# Questions for a Nanobody Facing a PilZ Domain

The target is a PilZ domain-containing protein from Acidobacteriota, possibly just one domain of it.

Target sequence: MEQRAQRRTKAMIPVRLSGTDARGEIFEETLEAQDVSRRGLSVLTRRDLAVSSTISIVIPGRGRFQPGQGPSDFLVDATVVRVEKSGDLNRIALRFVGATLATYSAETV

Starting nanobody, numbered sequentially along the chain: EVQLVESGGGLVQTGDSLRLSCAASGSDSIISIMAWFRQAPGKQRELVARVGFYGSTDYADFAKVRFTISRDTAKQTVYLQMSSLRPEDTAVYYCAVLADGIAYWGQGTQVTVSS

Predicted complex (target, then binder):
Amino acid sequence: MEQRAQRRTKAMIPVRLSGTDARGEIFEETLEAQDVSRRGLSVLTRRDLAVSSTISIVIPGRGRFQPGQGPSDFLVDATVVRVEKSGDLNRIALRFVGATLATYSAETV
Amino acid sequence: EVQLVESGGGLVQTGDSLRLSCAASGSDSIISIMAWFRQAPGKQRELVARVGFYGSTDYADFAKVRFTISRDTAKQTVYLQMSSLRPEDTAVYYCAVLADGIAYWGQGTQVTVSS
Repeated sequence: MEQRAQRRTKAMIPVRLSGTDARGEIFEETLEAQDVSRRGLSVLTRRDLAVSSTISIVIPGRGRFQPGQGPSDFLVDATVVRVEKSGDLNRIALRFVGATLATYSAETV
Repeated sequence: EVQLVESGGGLVQTGDSLRLSCAASGSDSIISIMAWFRQAPGKQRELVARVGFYGSTDYADFAKVRFTISRDTAKQTVYLQMSSLRPEDTAVYYCAVLADGIAYWGQGTQVTVSS
């Protein structure tokens, strides 16, 4: 019997990505963000995405907090800034355009 | 269900401009991507341009200089401004939107560019 240590991944945040892939196909996927910062995130996907292409992102519950309604979703456009092959998957680095993910900092103040 | 109403196609001469419009209605779903595709006779449908939530755009190589996509979120309408039209731009142009994981397509508008 293999005993696996239970580990929490640092960035267990579901994100919904929408766009057109390198073949021009419209897609939407829900993926787990690997890393998240104020200005971007990364994901793993089988899709081929082109550097400089635009991806629309929804991060559930990470938008502005509104009294009586709780946090909204974070909606943002992003640019593919890096694609790294990793076996059968692509690690895609995305930079947000025009918005930053600042909700956690604002809550602690 | 999202309904798409396309307009603005027609017959024009080489060098002319056209503006295509596509209005989305019928659902309060978030529309994440609005796009224009085209299909010339005997060819596969191809992306022309797309626009995201806040106006970030992406264009096919043939469209980068001559075409401009834009989005009016208040009207849920996407536009394609086409300039310096050429006979090879002759195609049926389709509006497409992505809402709640579902792709919706318009019926298409014919653009014909004569020499």

Every structure and every outcome below is computed, not measured: models built the interfaces, and scoring those models gave the predicted effects on binding.

## 1. Gly55Tyr

Q: Gly55 sits in CDR2, the second of the nanobody's three binding loops, and has no side chain. What does a large aromatic ring do there?

A: Predicted binding is unchanged, so the starting nanobody remains the working design. Gly55 only grazes the target's Asp77. Tyr55 forms a backbone hydrogen bond to Asp77 and packs against the target's Val97, but elsewhere Arg50 loses a bond to the backbone of Thr20, and Leu47 loses its packing on that same residue. The gains and losses may roughly cancel.

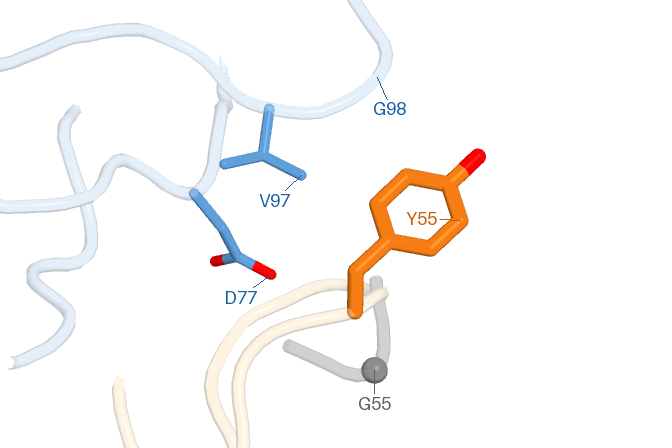
Close-up of Gly55Tyr with the old side chain in gray, the new one in orange and the target's Asp77, Val97 and Gly98 in blue. The close-ups each come from a single predicted structure, whose polar contacts are dashed; the text follows the consensus of the predictions, so the two can differ.

## 2. Asp58Leu

Q: Asp58, also in CDR2, is small and negatively charged. What if it becomes greasy leucine?

A: This mutant is expected to be a weaker binder, and the working design stays as it was. Asp58 packs on the target's Ser53, and its side chain hydrogen-bonds to the backbone of Thr54. For Leu58 the modelling settles on no clear placement, so its contacts can't be read. A likely reason for the drop is that leucine's side chain cannot hydrogen-bond at all.

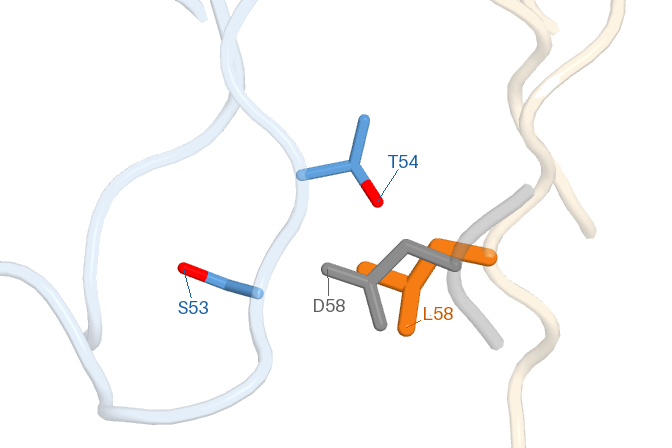
Close-up of Asp58Leu beside the target's Ser53 and Thr54.

## 3. Phe53Leu

Q: Phe53 is an aromatic residue in CDR2. Can leucine, greasy but without a ring, stand in for it?

A: The mutant ranks worse and is not carried forward. In the working design, Phe53 packs across the target's Ser56, Val58, Leu75 and Val76, while its backbone bonds to Asp77. No trustworthy position emerges for Leu53. Since both residues are hydrophobic, the inference is that the broad, flat ring covers this mostly greasy patch better than leucine can.

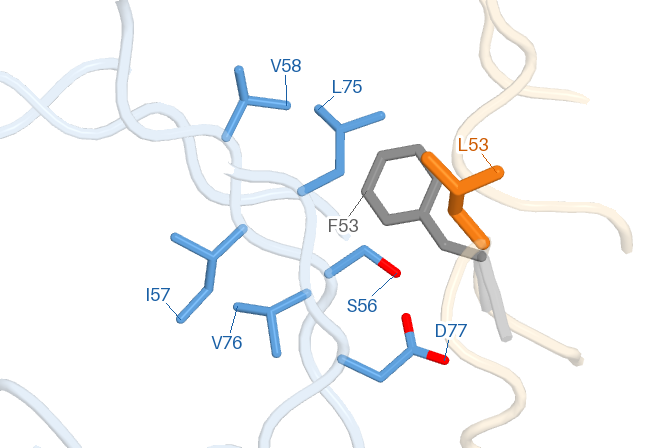
Close-up of Phe53Leu, the mutant laid onto the earlier design's pose, with the target's Ser56, Ile57, Val58, Leu75, Val76 and Asp77.

## 4. Leu98Arg

Q: Leu98 lies in CDR3, the third binding loop. What happens when a long, positively charged arginine takes its place?

A: The swap is expected to hurt, and the working design holds. Leu98 packs on the target's Ser18 and Ile26. Arg98 has no reliable modelled position, so any new contacts are unknown. Arginine is both bulkier and charged, and either property could be unwelcome beside a hydrophobic residue such as Ile26.

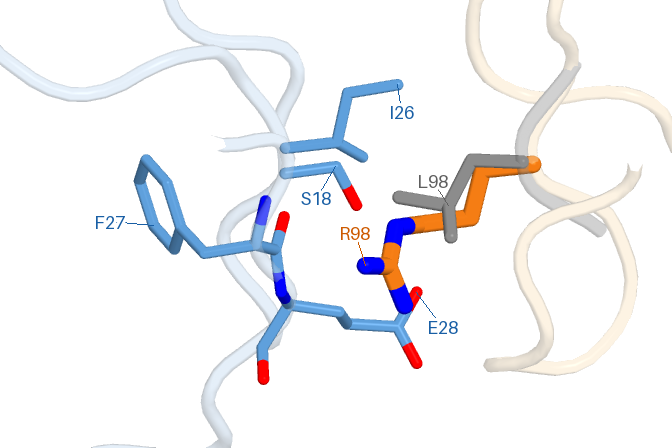
Close-up of Leu98Arg, the mutant laid onto the earlier design's pose, with the target's Ser18, Ile26, Phe27 and Glu28.

## 5. Leu98Ala

Q: Same position, opposite direction: what if Leu98 is trimmed to alanine?

A: The modelled interaction gets much stronger, and this mutant becomes the working design. Ala98 leaves Ser18 but packs on the target's Ile26, Phe27 and Glu28. Elsewhere Phe37 gains packing on Thr20 and Gly24, and Arg45 forms a salt bridge, a pairing of opposite charges, with Glu25. Ser32 loses its bonds to Ser18 and Ser56. A small side chain probably lets CDR3 settle more closely here, which would also fit the poor showing of bulky arginine.

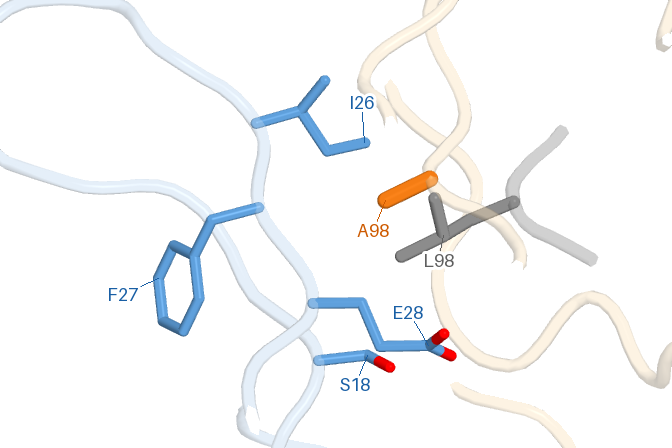
Close-up of Leu98Ala with the target's Ser18, Ile26, Phe27 and Glu28.

## 6. Ser56Ala

Q: Ser56 in CDR2 carries a small hydroxyl group. Does removing it matter?

A: Predicted binding is reduced, so Ser56 stays in the working design. Ser56 packs on the target's Asp77 and bonds to it through both side chain and backbone. Ala56 keeps the packing and the backbone bond, and adds packing on Thr54, but cannot make the side-chain bond. That loss may contribute in this design; Phe53 also gives up a backbone bond to the target's Ser56.

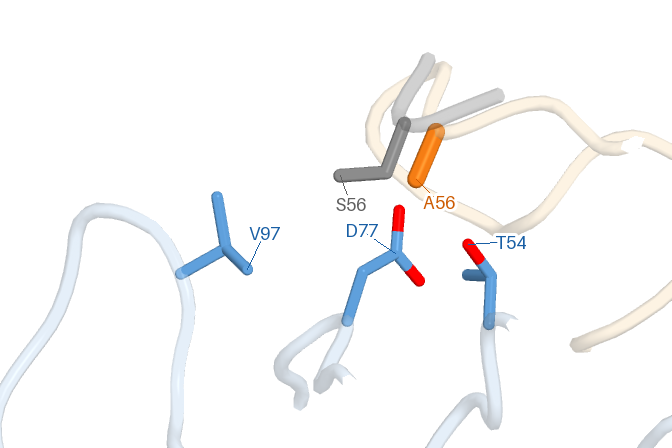
Close-up of Ser56Ala with the target's Thr54, Asp77 and Val97.

## 7. Ile30Phe

Q: Ile30 belongs to CDR1, the first binding loop. Would a larger, aromatic phenylalanine serve better?

A: It is expected to be a much weaker binder, and the working design is kept. Ile30 makes only slight contact here, with the target's Glu28, and Phe30 has no dependable modelled placement. The contacts therefore don't explain so large a drop.

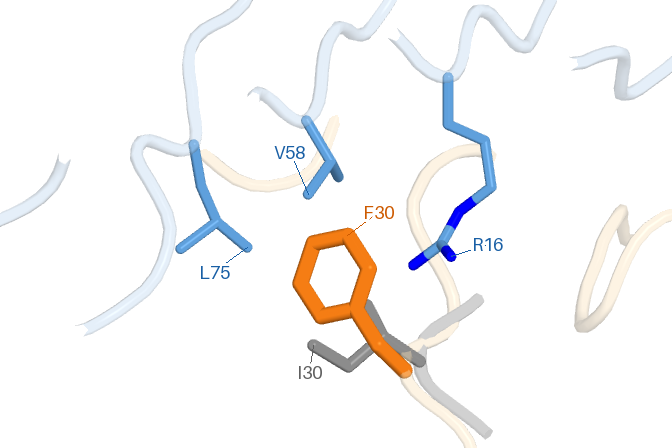
Close-up of Ile30Phe with the target's Arg16, Val58 and Leu75.

## 8. Asp100Glu

Q: Asp100 is in CDR3. Glutamate has the same charge on a slightly longer side chain; is the difference noticeable?

A: The mutant ranks worse, and the working design does not change. Both residues make the same backbone hydrogen bond to the target's Glu28. The losses lie elsewhere: Arg45's salt bridge with Glu25, and backbone bonds from Phe53 to Ser56 and from Gly55 to Asp77. With the charge preserved, the added length is the likelier source of trouble.

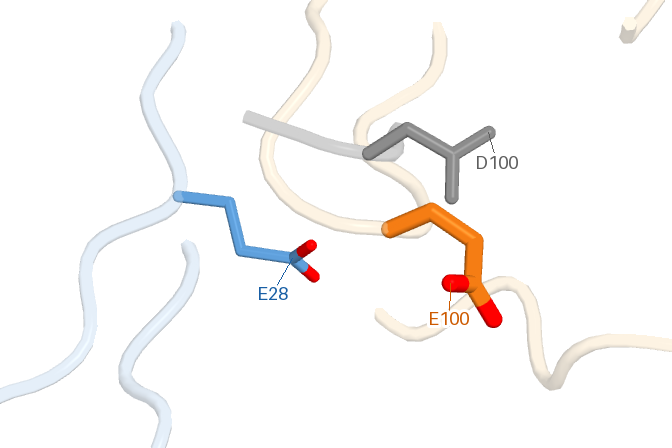
Close-up of Asp100Glu beside the target's Glu28.

## 9. Arg50Gln

Q: Arg50, in CDR2, is long and positively charged. What if it becomes glutamine, which is shorter and neutral but still polar?

A: This swap is expected to help greatly, and the mutant becomes the working design. The side chain of Arg50 bonds to the target's Thr20, at both its side chain and its backbone. Gln50 keeps those bonds and adds one to the backbone of Thr54, though it gives up packing on Thr20 and Ser53. Elsewhere, Arg45's salt bridge with Glu25 disappears. Probably a neutral polar group satisfies these threonines without the cost of burying a charge.

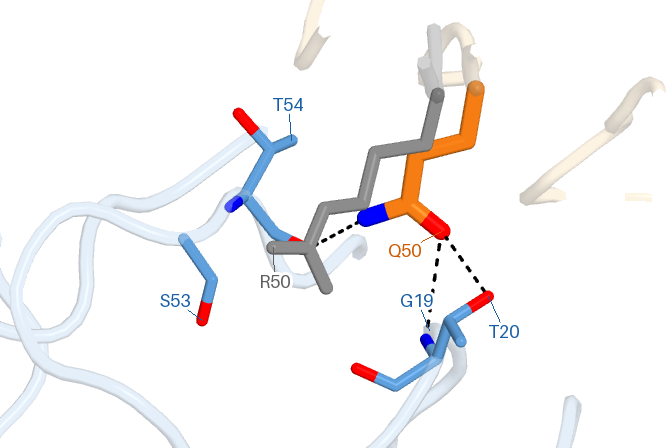
Close-up of Arg50Gln with the target's Gly19, Thr20, Ser53 and Thr54.

## 10. Ser56Ala, again

Q: The swap from question 6 returns, now with Gln50 in place. Is the answer the same?

A: Not this time: predicted binding is unchanged, and the working design keeps Ser56. Again the side-chain bond to the target's Asp77 goes, along with packing on Thr54, while the backbone bond and packing on Asp77 survive. So that side-chain bond isn't essential in every context, and the contacts don't show why the surroundings matter.

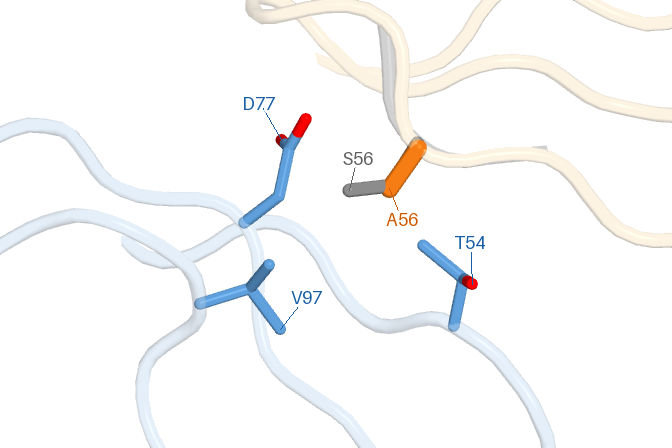
Close-up of Ser56Ala in the design carrying Gln50, with the target's Thr54, Asp77 and Val97.

## 11. Phe53Lys

Q: Back to Phe53. What does a long, positively charged lysine do in its place?

A: The modelled interaction gets much weaker, and the working design stands. Phe53 packs on the target's Leu75 and makes backbone bonds to Ser56 and Asp77; Lys53 merely brushes all three. Nearby, Asp58 also loses its side-chain bond to Thr54 and its packing there. A charged chain is plausibly a poor partner for this hydrophobic patch.

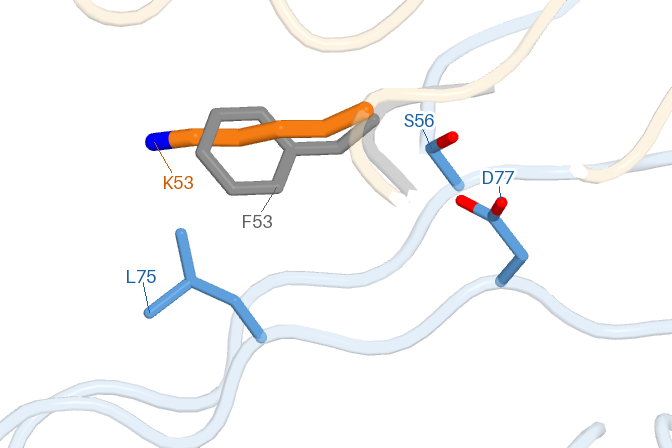
Close-up of Phe53Lys with the target's Ser56, Leu75 and Asp77.

## 12. Phe53Asp

Q: And if the charge at position 53 is negative, on a short aspartate?

A: Binding is again predicted to be far weaker, and Phe53 remains. Asp53 does find a partner, forming a salt bridge with the target's Arg16, but the packing on Leu75 and the backbone bonds to Ser56 and Asp77 are gone. Ile30 loses its own packing on Leu75 too. One new charge pair apparently doesn't repay the loss of the aromatic ring.

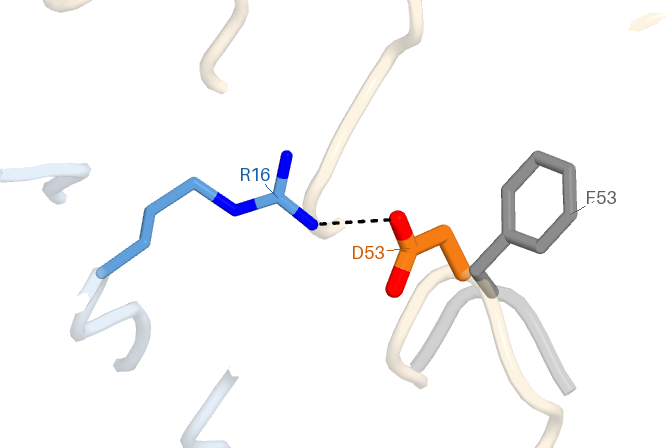
Close-up of Phe53Asp, the old binder laid onto the new pose, with the target's Arg16.

## 13. Ala103Val

Q: Ala103 sits in CDR3. What does a modestly larger, still greasy valine do?

A: The mutant ranks better and becomes the working design. Ala103 hardly reaches the target's Ile26, whereas Val103 packs on both Ile26 and Phe27. Ile30 gains packing on Val58, and Ser32 gains side-chain bonds to Ser18 and Glu28, while Phe53 loses its backbone bond to Ser56. The simplest inference is that valine's extra bulk fills space beside hydrophobic neighbors.

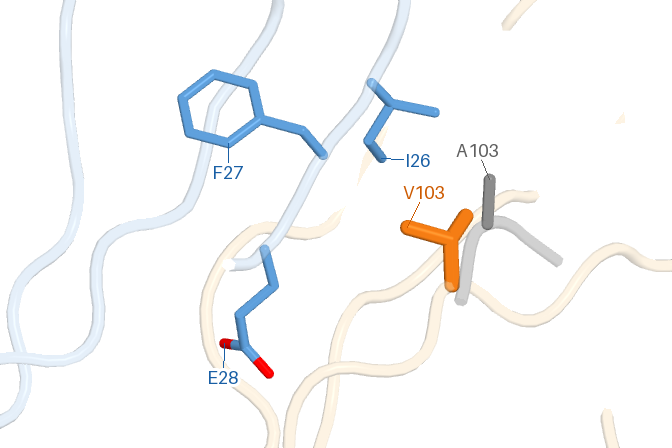
Close-up of Ala103Val with the target's Ile26, Phe27 and Glu28.

## 14. Ser32Gly

Q: Ser32 in CDR1 now bonds to the target through its side chain. What if glycine removes that side chain?

A: Predicted binding is unchanged, and the working design keeps Ser32. The bonds to the target's Ser18 and Glu28 vanish, leaving only faint contact. Meanwhile Phe53 regains a backbone bond to Ser56 and packs on Ile57, and Ala96 packs on Ile26. These gains may offset the loss.

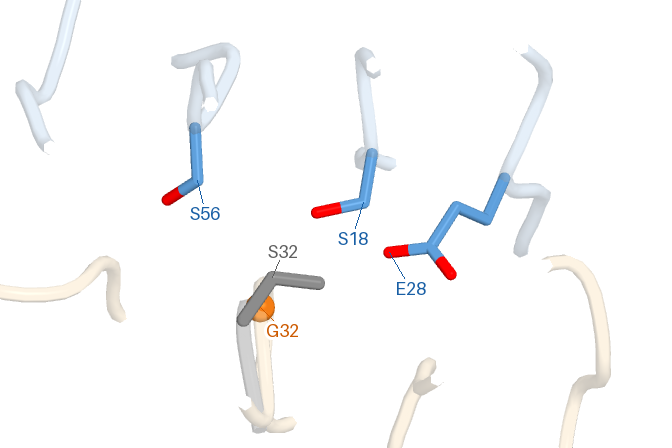
Close-up of Ser32Gly with the target's Ser18, Glu28 and Ser56.

## 15. Ile30Tyr

Q: Position 30 gets another aromatic residue, this time with a hydroxyl group. How does tyrosine fare?

A: It ranks about level with the working design, which is retained. Ile30 packs on the target's Val58, Asp73 and Leu75; Tyr30 keeps all three and adds a hydrogen bond to Asp73. Against that, Ile33 loses its backbone bond to Ser18 and its packing on Ile26. Tyrosine's polar group may help it fit where phenylalanine did not, but that earlier test was in a different design.

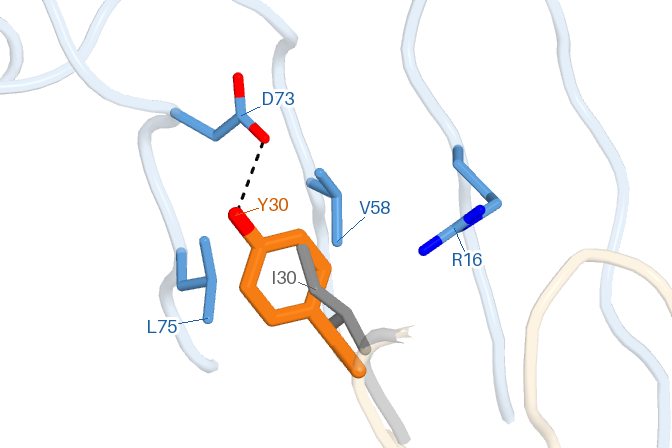
Close-up of Ile30Tyr with the target's Arg16, Val58, Asp73 and Leu75.

## 16. Asp100Gly

Q: Asp100 now forms a salt bridge with the target's Arg16. What if glycine takes away the whole side chain?

A: No real change in binding is predicted, and the working design keeps Asp100. The salt bridge is lost, but the backbone bond to the target's Glu28 remains. That bond probably matters more here than the charge.

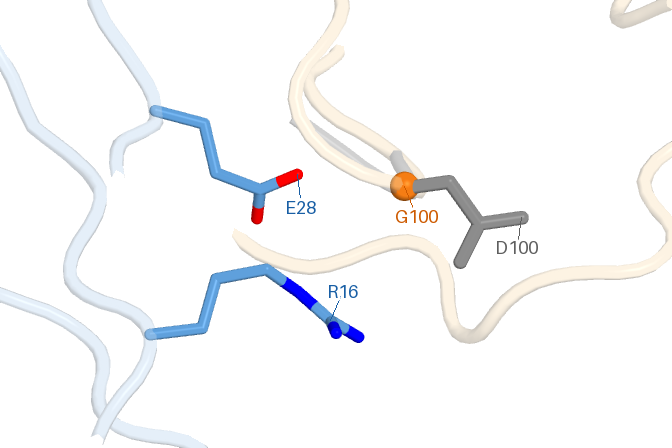
Close-up of Asp100Gly with the target's Arg16 and Glu28.

## The design that remains

The overall best is the starting nanobody with Leu98Ala + Arg50Gln + Ala103Val, and it is expected to be a far stronger binder than the start.

Final sequence: EVQLVESGGGLVQTGDSLRLSCAASGSDSIISIMAWFRQAPGKQRELVAQVGFYGSTDYADFAKVRFTISRDTAKQTVYLQMSSLRPEDTAVYYCAVAADGIVYWGQGTQVTVSS

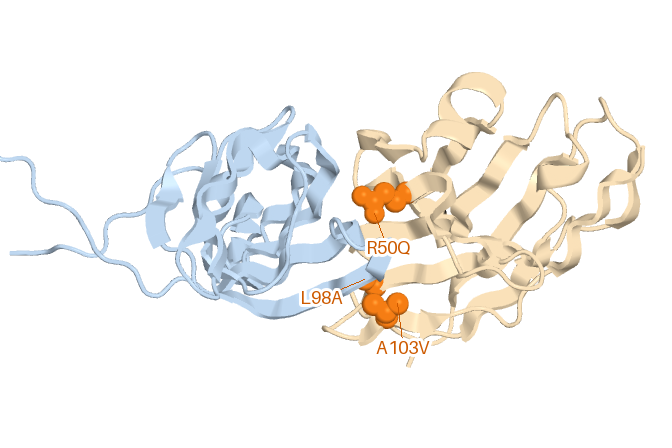
The whole final complex, with the target in pale blue, the binder in pale orange and the side chains that differ from the start as orange spheres.

## What this target wants from a binder

The predictions favor an aromatic residue at position 53, facing the target's Val58, Leu75 and Val76. Leucine, lysine and aspartate all rank worse there, the two charged ones by a wide margin. Near the target's Ile26 and Phe27, they favor small alanine at 98 and slightly larger valine at 103; a bulky or charged residue at 98 is best avoided.

Along the target's Thr20 and Thr54, polar side chains suit best. Neutral glutamine is much preferred to arginine at 50, and aspartate is preferred to leucine, the only alternative tried, at 58.

Other positions are more forgiving. Position 100 accepts aspartate or glycine, apparently because the backbone bond to the target's Glu28 persists, but glutamate looked worse in an earlier design. Position 30 takes isoleucine or tyrosine, with phenylalanine a poor prospect when tested earlier. Serine is the safer choice at 56, since alanine's effect depended on the surrounding design. Positions 32 and 55 each tolerated the one swap tried.

The broader lesson is to match greasy surface with well-sized greasy side chains, meet the threonines with polar groups, and not count on a new salt bridge to replace lost packing.